# Reading a minibinder's interface with ribose-5-phosphate isomerase

Our target is ribose-5-phosphate isomerase, an enzyme that interconverts ribose 5-phosphate and ribulose 5-phosphate.

Target sequence: MNIYLAGDHAGFALKEAIRQYLAGRGFPVQDFGPVSFDPGDDYPDFVIPLARKVAAEKDRKGIAVAGTGQGEAIVANKVKGIRAAVYYGGSLDIVRLSRQHNDANVLCLGARFITQEEAIDAITLWLETDFEGGRHERRIKKIDQIEQ

Starting design, a helical minibinder of 93 residues: SGRLMRLFEESAAAFDRYIEKYGADDPELADSARDLLRLYEVLFPADPEALREVEALYRRFERSRPGAGDPRRLYARVFSELRRIVERVDAAR

Co-folded model of the target and the binder:
């Protein structure tokens, strides 16, 4: 399973730690950037290409890492076919449910609000959790209708 | 120079461009300096001395940041100290 990464300067450190973790687990990773630290960069420049790649291929997953998780989720959710969920700390149940109920294909992390350990735990759980289908699939199809 | 020094030089240049465009007293720049110091903590996990030095630099930055009358000098000091740490780690590889 290919995993796609993107962020901005605020998420750069955490994205590097995530890349190292995923590589150690044997996941193929493609990082859409940034590749250098620039306090003036803009997260849409990196998140949009990630979101388009995830949307174009079945069963692909993306992880977007910036300051709060909110901006990258807003951007990703504007791309047709993306269901982006936000995690910035707290109960991991919201991460699990984003997979089980919402078939989330992008996880957005608020790097300035979570530790590396919290992010790794969230990613591990998120990648392990399957979509439940059933009535949840019906609800997702209504979301798809908005995008038409 | 190696990868760590290249990253340092690129980051320093980006900070200079930011300061020229938005000013050194922009509060977003302080957040970004913190982000950069955190990045080097990730990059130095196998060098406990470098980790201690970056952590100490981070604490000094946080103590000096409030009400800094000359933010350009604060950032110059941070980058000078970080450069020394990175040069040592890069040379040892």
């Amino acid at each position: 399973m290919n995993i796609y990464l993107a962020g901005d300067h605020a998420g750069f450190a955490l994205k590097e730690a995530i890349r190292q973790y995923l590589a150690g687990r044997g996941f193929p990773v493609q990082d859409f950037g940034p590749v250098s630290f620039d306090p003036g960069d803009d997260y849409p420049d990196f998140v949009i290409p990630l979101a388009r790649k995830v949307a174009a291929e079945k069963d692909r997953k993306g992880i977007a890492v910036a300051g709060t998780g909110q901006g990258e989720a807003i951007v990703a959710n504007k791309v047709k076919g993306i269901r982006a969920a936000v995690y910035y700390g707290g109960s991991l149940d919201i991460v699990r449910l984003s997979r089980q109920h919402n078939d989330a294909n992008v996880l957005c992390l608020g790097a300035r609000f979570i530790t590396q350990e919290e992010a790794i735990d969230a990613i591990t759980l998120w990648l392990e959790t399957d979509f439940e289908g059933g009535r949840h699939e019906r609800r997702i199809k209504k979301i798809d209708q908005i995008e038409q | 120079s190696g990868r760590l020094m290249r990253l340092f030089e690129e980051s320093a240049a980006a900070f200079d461009r930011y300061i020229e465009k938005y000013g050194a007293d922009d509060p977003e720049l302080a957040d970004s300096a913190r982000d950069l110091l955190r990045l080097y903590e990730v990059l130095f996990p196998a060098d406990p001395e470098a980790l201690r030095e970056v952590e100490a630099l981070y604490r000094r930055f946080e103590r000096s940041r409030p009400g800094a009358g000359d933010p350009r000098r604060l950032y110059a000091r941070v980058f000078s100290e970080l450069r020394r740490i990175v040069e040592r780690v890069d040379a040892a590889r």

The site on the target includes a helical stretch from H9 to Q20, a loop from V35 to G40, and R112 on a separate loop. The binder faces it with helices 1 and 2. Every structure and effect on binding here comes from computation rather than experiment. We compare each mutant with the template, meaning the best design so far.

## Around the target's R112

We begin with D31->L + R93->Q, and the predicted verdict is an improved binder. On helix 2, the binder's D31 lies against the target's R112 and forms a salt bridge with it. Leucine keeps the contact without the charge, while the binder's E28 picks up a bridge to that arginine.

Arginine has a hydrocarbon stem as well as a charged tip, so this arrangement may suit both. Binder position 93 has no lasting target contact either way, but we cannot divide the credit. Both swaps enter the template.

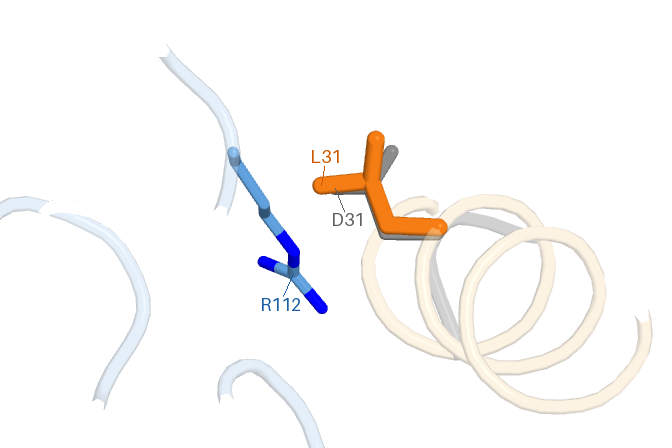
D31->L beside the target's R112, with the old side chain in gray, the new one in orange and the target in blue. Dashes in these pictures mark polar contacts in a single prediction; the text counts only contacts that most of the models share.

For D35->E, the computed effect is favorable for binding, and we carry it forward. Either acid on helix 2 rests against the target's A10 and F37 and pairs with R112. Elsewhere, the binder's V42 loses touch with the target's A13. The contacts don't explain the gain, though glutamate's extra methylene may let it reach the arginine more comfortably.

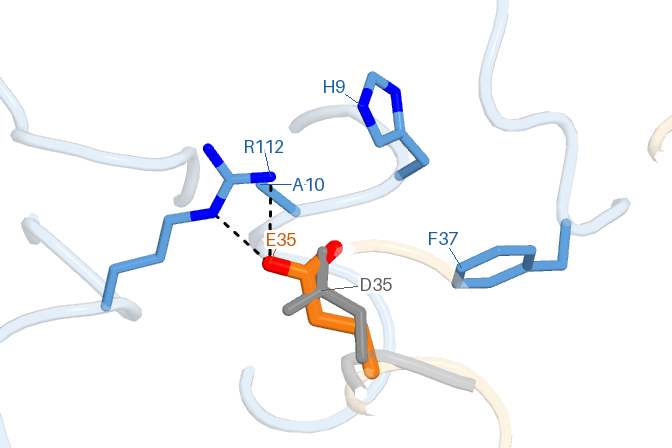
D35->E among the target's H9, A10, F37 and R112.

## Helix 1 and the edges of the site

What F8->Y does to predicted binding is leave it about as it is. Neither ring at this helix 1 position makes a lasting contact with the target, so the added hydroxyl presumably has little to offer. The template keeps phenylalanine.

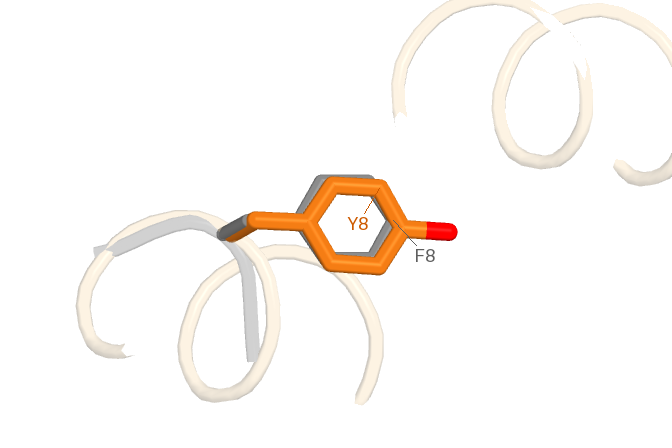
F8->Y, with no target residue near enough to be drawn.

Now take R3->P + E28->I, whose modelled consequence for complex formation is a large loss. The binder's R3 sits near the target's R19, another positive charge, while proline has no stable partner. At binder position 28, isoleucine gives up the bridge to the target's R112 and only grazes H9, P39 and R112. A bridge from the binder's R17 to the target's D38 also disappears. Lost charge pairing is a plausible cause, and proline may also disturb helix 1.

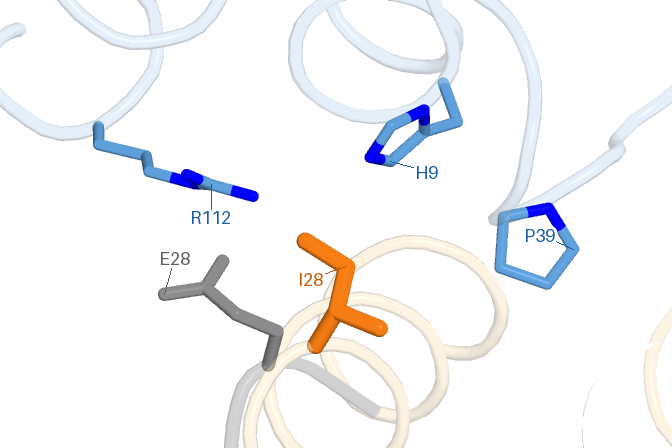
E28->I near the target's H9, P39 and R112.

## Along helix 2

For R3->E + E35->D + V42->A, the predicted verdict is a severely impaired binder. The binder's E3 finds no regular partner, and its D35 retains the contacts glutamate had. Its V42 lies against the target's E16 and A17 and makes a backbone hydrogen bond to Q20, all of which alanine loses.

The binder's S32 gains a hydrogen bond to the target's H9 but leaves F37, and the binder's R17 and L39 part from the target's D38 and E16, respectively. Reversing the helpful swap at 35 probably contributes, as may shrinking the valine.

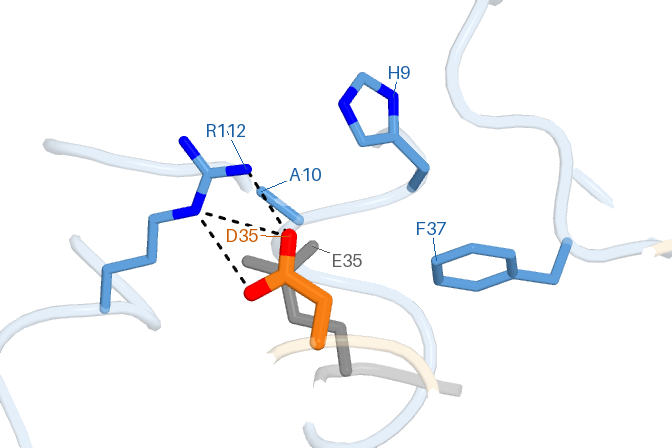
E35->D with the target's H9, A10, F37 and R112.

With R38->A alone, the computed effect is unfavorable for binding. Both side chains merely brush the target's A13, so direct contacts don't account for this. Perhaps the binder's arginine supplies a useful charge at longer range, or supports its own helix.

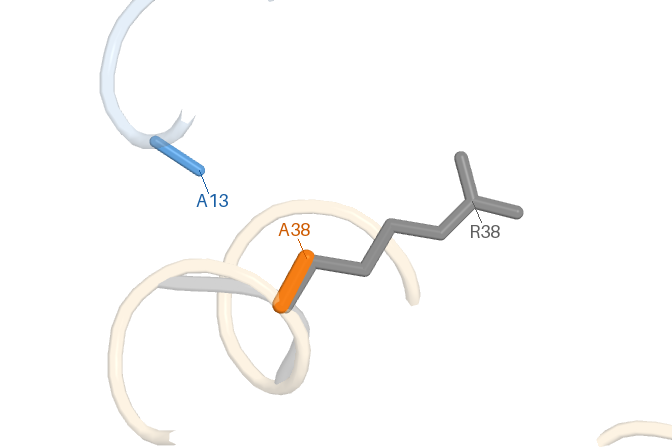
R38->A next to the target's A13.

## Across the target's loops

What A14->S + E28->D + L31->D is expected to do to binding is weaken it. On helix 1, serine keeps alanine's contact with the target's D38 and adds a hydrogen bond to the backbone of F37. On helix 2, the shorter D28 loses the bridge to the target's R112, and D31 scarcely reaches that arginine.

The binder also loses the salt bridges made by R17 and E35, and its L39 comes off the target's F37. Notice that putting more acids near an arginine need not produce more pairing, probably because reach and orientation matter too.

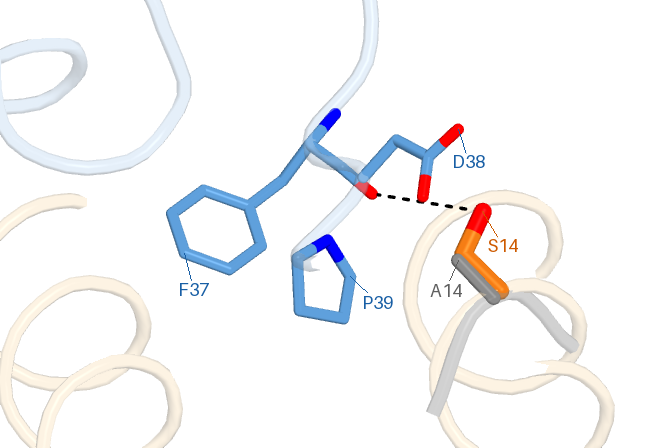
A14->S alongside the target's F37, D38 and P39.

## Away from the contact surface

Consider A33->F + E62->R + D90->E, where the modelled consequence for the complex is a gain. These positions lie on binder helices 2, 3 and 4, and none holds a contact with the target before or after. At the interface, the binder's V42 regains the target's A13.

The swaps might adjust how the helices sit together or how charge is distributed, but the contacts don't establish a cause or single out a swap. All three join the template.

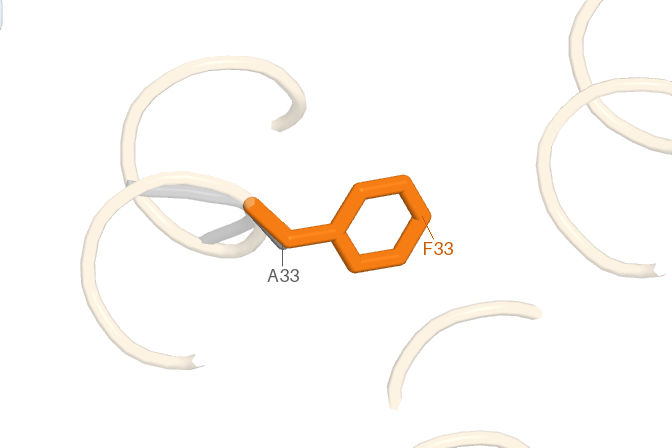
A33->F, with no target residue within drawing distance.

## Facing the target's helix

On R3->F + L39->W, the predicted verdict is a much poorer binder. In this template the binder's R3 forms a salt bridge with the target's E16, which phenylalanine loses. The binder's L39, on helix 2, spans the target's helix and loop, touching F12, A13, E16 and F37. Tryptophan keeps the helix contacts but misses F37, and the binder's L43 leaves the target's E16. The large ring may fit this junction badly, though the missing bridge could matter too.

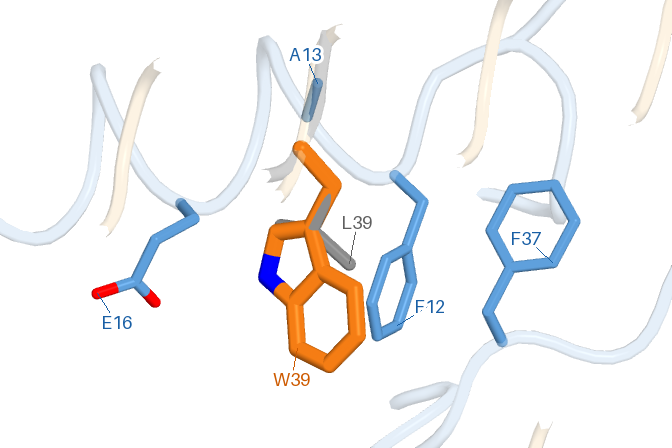
L39->W with the target's F12, A13, E16 and F37.

For R38->E + L39->F + V42->Y, the computed effect on binding is unfavorable. Binder position 38 reverses its charge while still only skimming the target's A13. Phenylalanine at 39, like tryptophan, holds the target's helix and loses F37. Tyrosine at 42 keeps the target's A17 but trades A13 and E16 for Q116, and the binder's L43 again loses E16. One reading is that the bulkier rings keep helix 2 from settling into place.

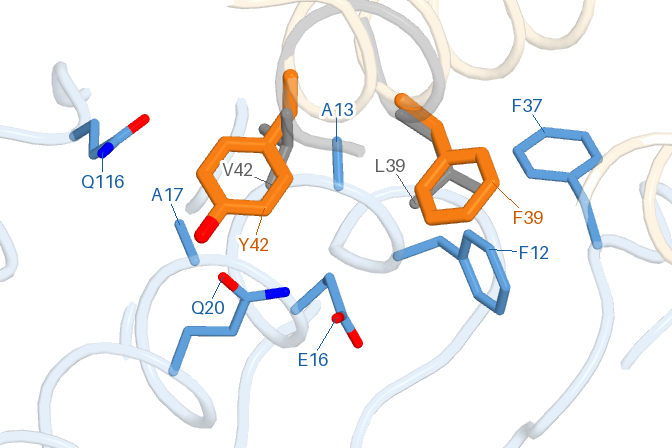
V42->Y + L39->F among target residues including F12, A13, E16, A17, F37 and Q116.

What G2->R + R17->D + L39->Y does, in the prediction, is weaken binding. Binder position 2, in a loop, has no settled contact either way. Aspartate at 17 removes the bridge to the target's D38, and the binder's R3 no longer engages the target's E16 or lies near R19.

Tyrosine at 39 also keeps the target's helix and misses F37. All three aromatic replacements thus lose the same contact, suggesting that leucine's branched shape fits better, although none is tested alone.

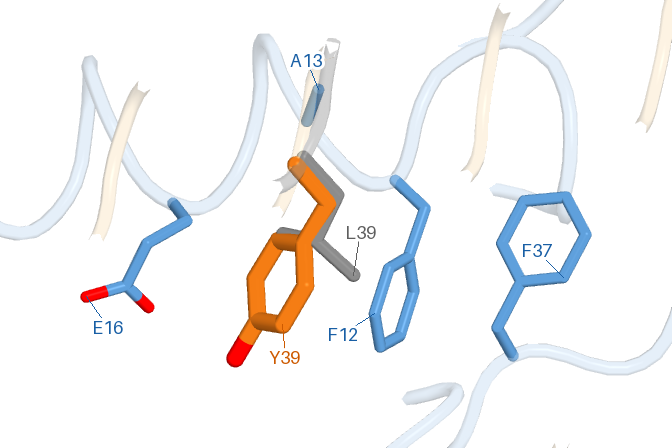
L39->Y beside the target's F12, A13, E16 and F37.

## Along the target's loop from S36 to G40

With E10->D + A14->G, the modelled consequence for complex formation is essentially no difference. On helix 1, aspartate stays against the target's S36 and adds a hydrogen bond to it. Glycine gives up alanine's snug contact with the target's D38, only glancing off D38 and P39. The binder's Y18 and S32 lose the target's G40 and P39, respectively. Gains and losses may cancel, and the template stands.

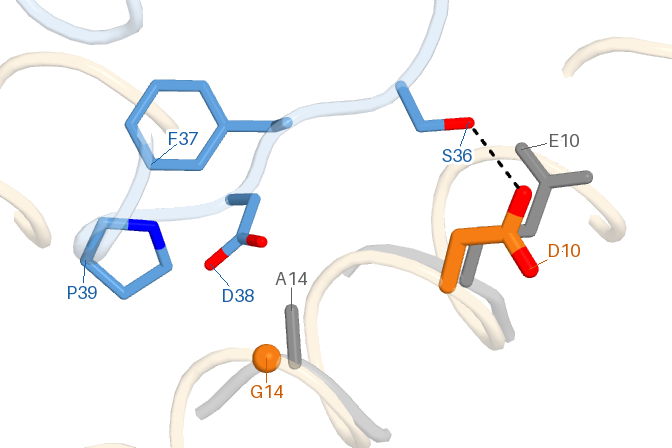
E10->D + A14->G along the target's S36, F37, D38 and P39.

For F15->L + E28->F + R38->I, the predicted verdict is a greatly impaired binder. In the template, F15 on helix 1 rests on the target's F37 and P39, while E28 and R38 lightly touch the target's R112 and A13. The mutant cannot be placed reliably on the target, so we have no new contacts to interpret. Losing an aromatic ring against phenylalanine and proline could be costly, but either accompanying swap may contribute.

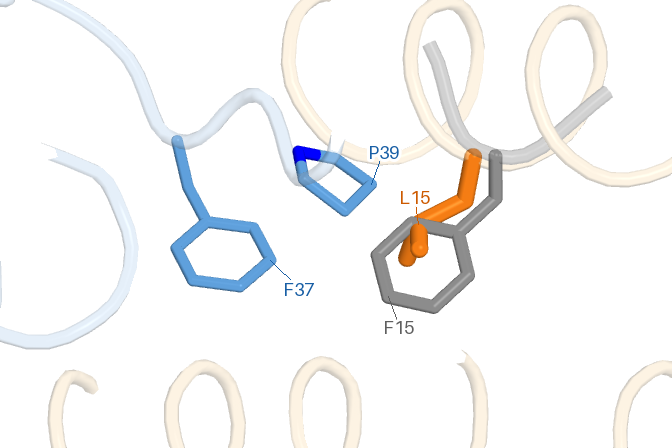
F15->L with the target's F37 and P39.

The computed effect of R3->E + L31->E + S32->D is strongly unfavorable for binding. Aspartate at binder position 32 keeps serine's contacts with the target's F37 and P39, adds a hydrogen bond to H9, and bridges to R112. The binder's L7 also reaches the target's S36.

Against that, the binder's E3 loses the bridge to the target's E16, and E31 loses hold of the target's R112. The binder's E35 no longer bridges to that arginine, and its L39 leaves the target's F37. Crowded acids may be competing for a single positive partner.

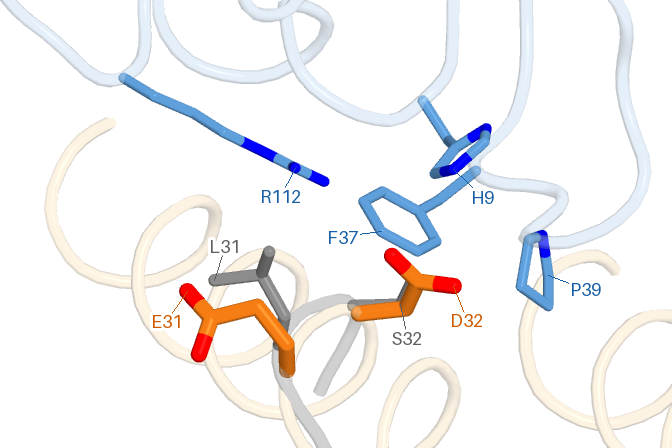
S32->D + L31->E near the target's H9, F37, P39 and R112.

What L36->I does to predicted binding is weaken it sharply. Both isomers on helix 2 touch the target's F37, but the surroundings change. The binder's L39 loses F37 and its R17 loses the bridge to the target's D38, while its L7 gains the target's F12 and S36. Isoleucine branches closer to the backbone, which may shift how both helices meet the target.

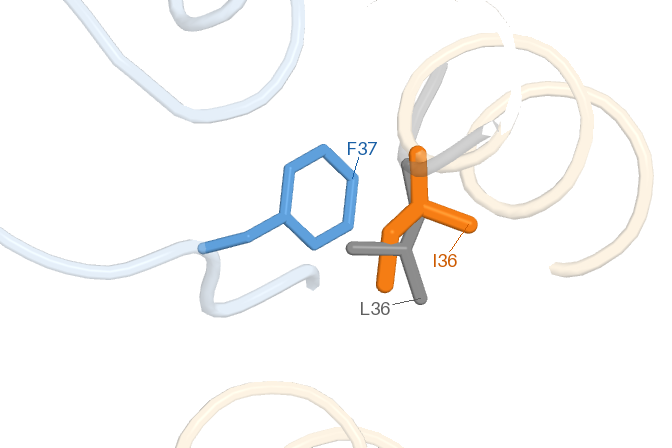
L36->I against the target's F37.

## What this target wants

The best design overall carries D31->L + A33->F + D35->E + E62->R + D90->E + R93->Q. It is predicted to bind far better than the start, and its interface is modelled with confidence.

Final sequence: SGRLMRLFEESAAAFDRYIEKYGADDPELALSFRELLRLYEVLFPADPEALREVEALYRRFRRSRPGAGDPRRLYARVFSELRRIVERVEAAQ

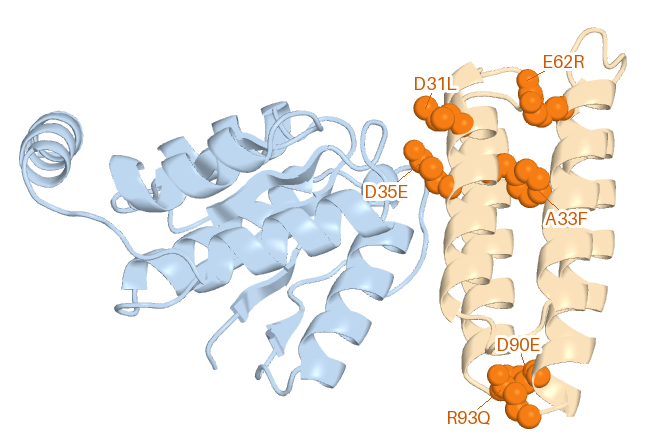
The whole final complex, with the target pale blue, the binder pale orange and side chains that differ from the start as orange spheres.

The predictions favor a hydrophobic cluster around the target's F37, built from the binder's F15, L36 and L39. Leucine at 36 has direct support, while the case for phenylalanine at 15 and leucine at 39 rests on combined swaps. The binder's aliphatic V42 and L43 extend this surface along the target's helix.

Near the target's R112, they favor glutamate over aspartate at binder position 35, apparently with leucine at 31 and a small, neutral serine at 32. They also favor keeping the binder's R38 and, less directly, its R3 and R17, which pair with the target's E16 and D38.

They argue against isoleucine at binder position 36 and, more tentatively, against aromatic rings at 39 or extra acids at 31 and 32. Every mutant seen to separate the binder's L39 from the target's F37 is predicted to bind worse, even when it gains a hydrogen bond elsewhere.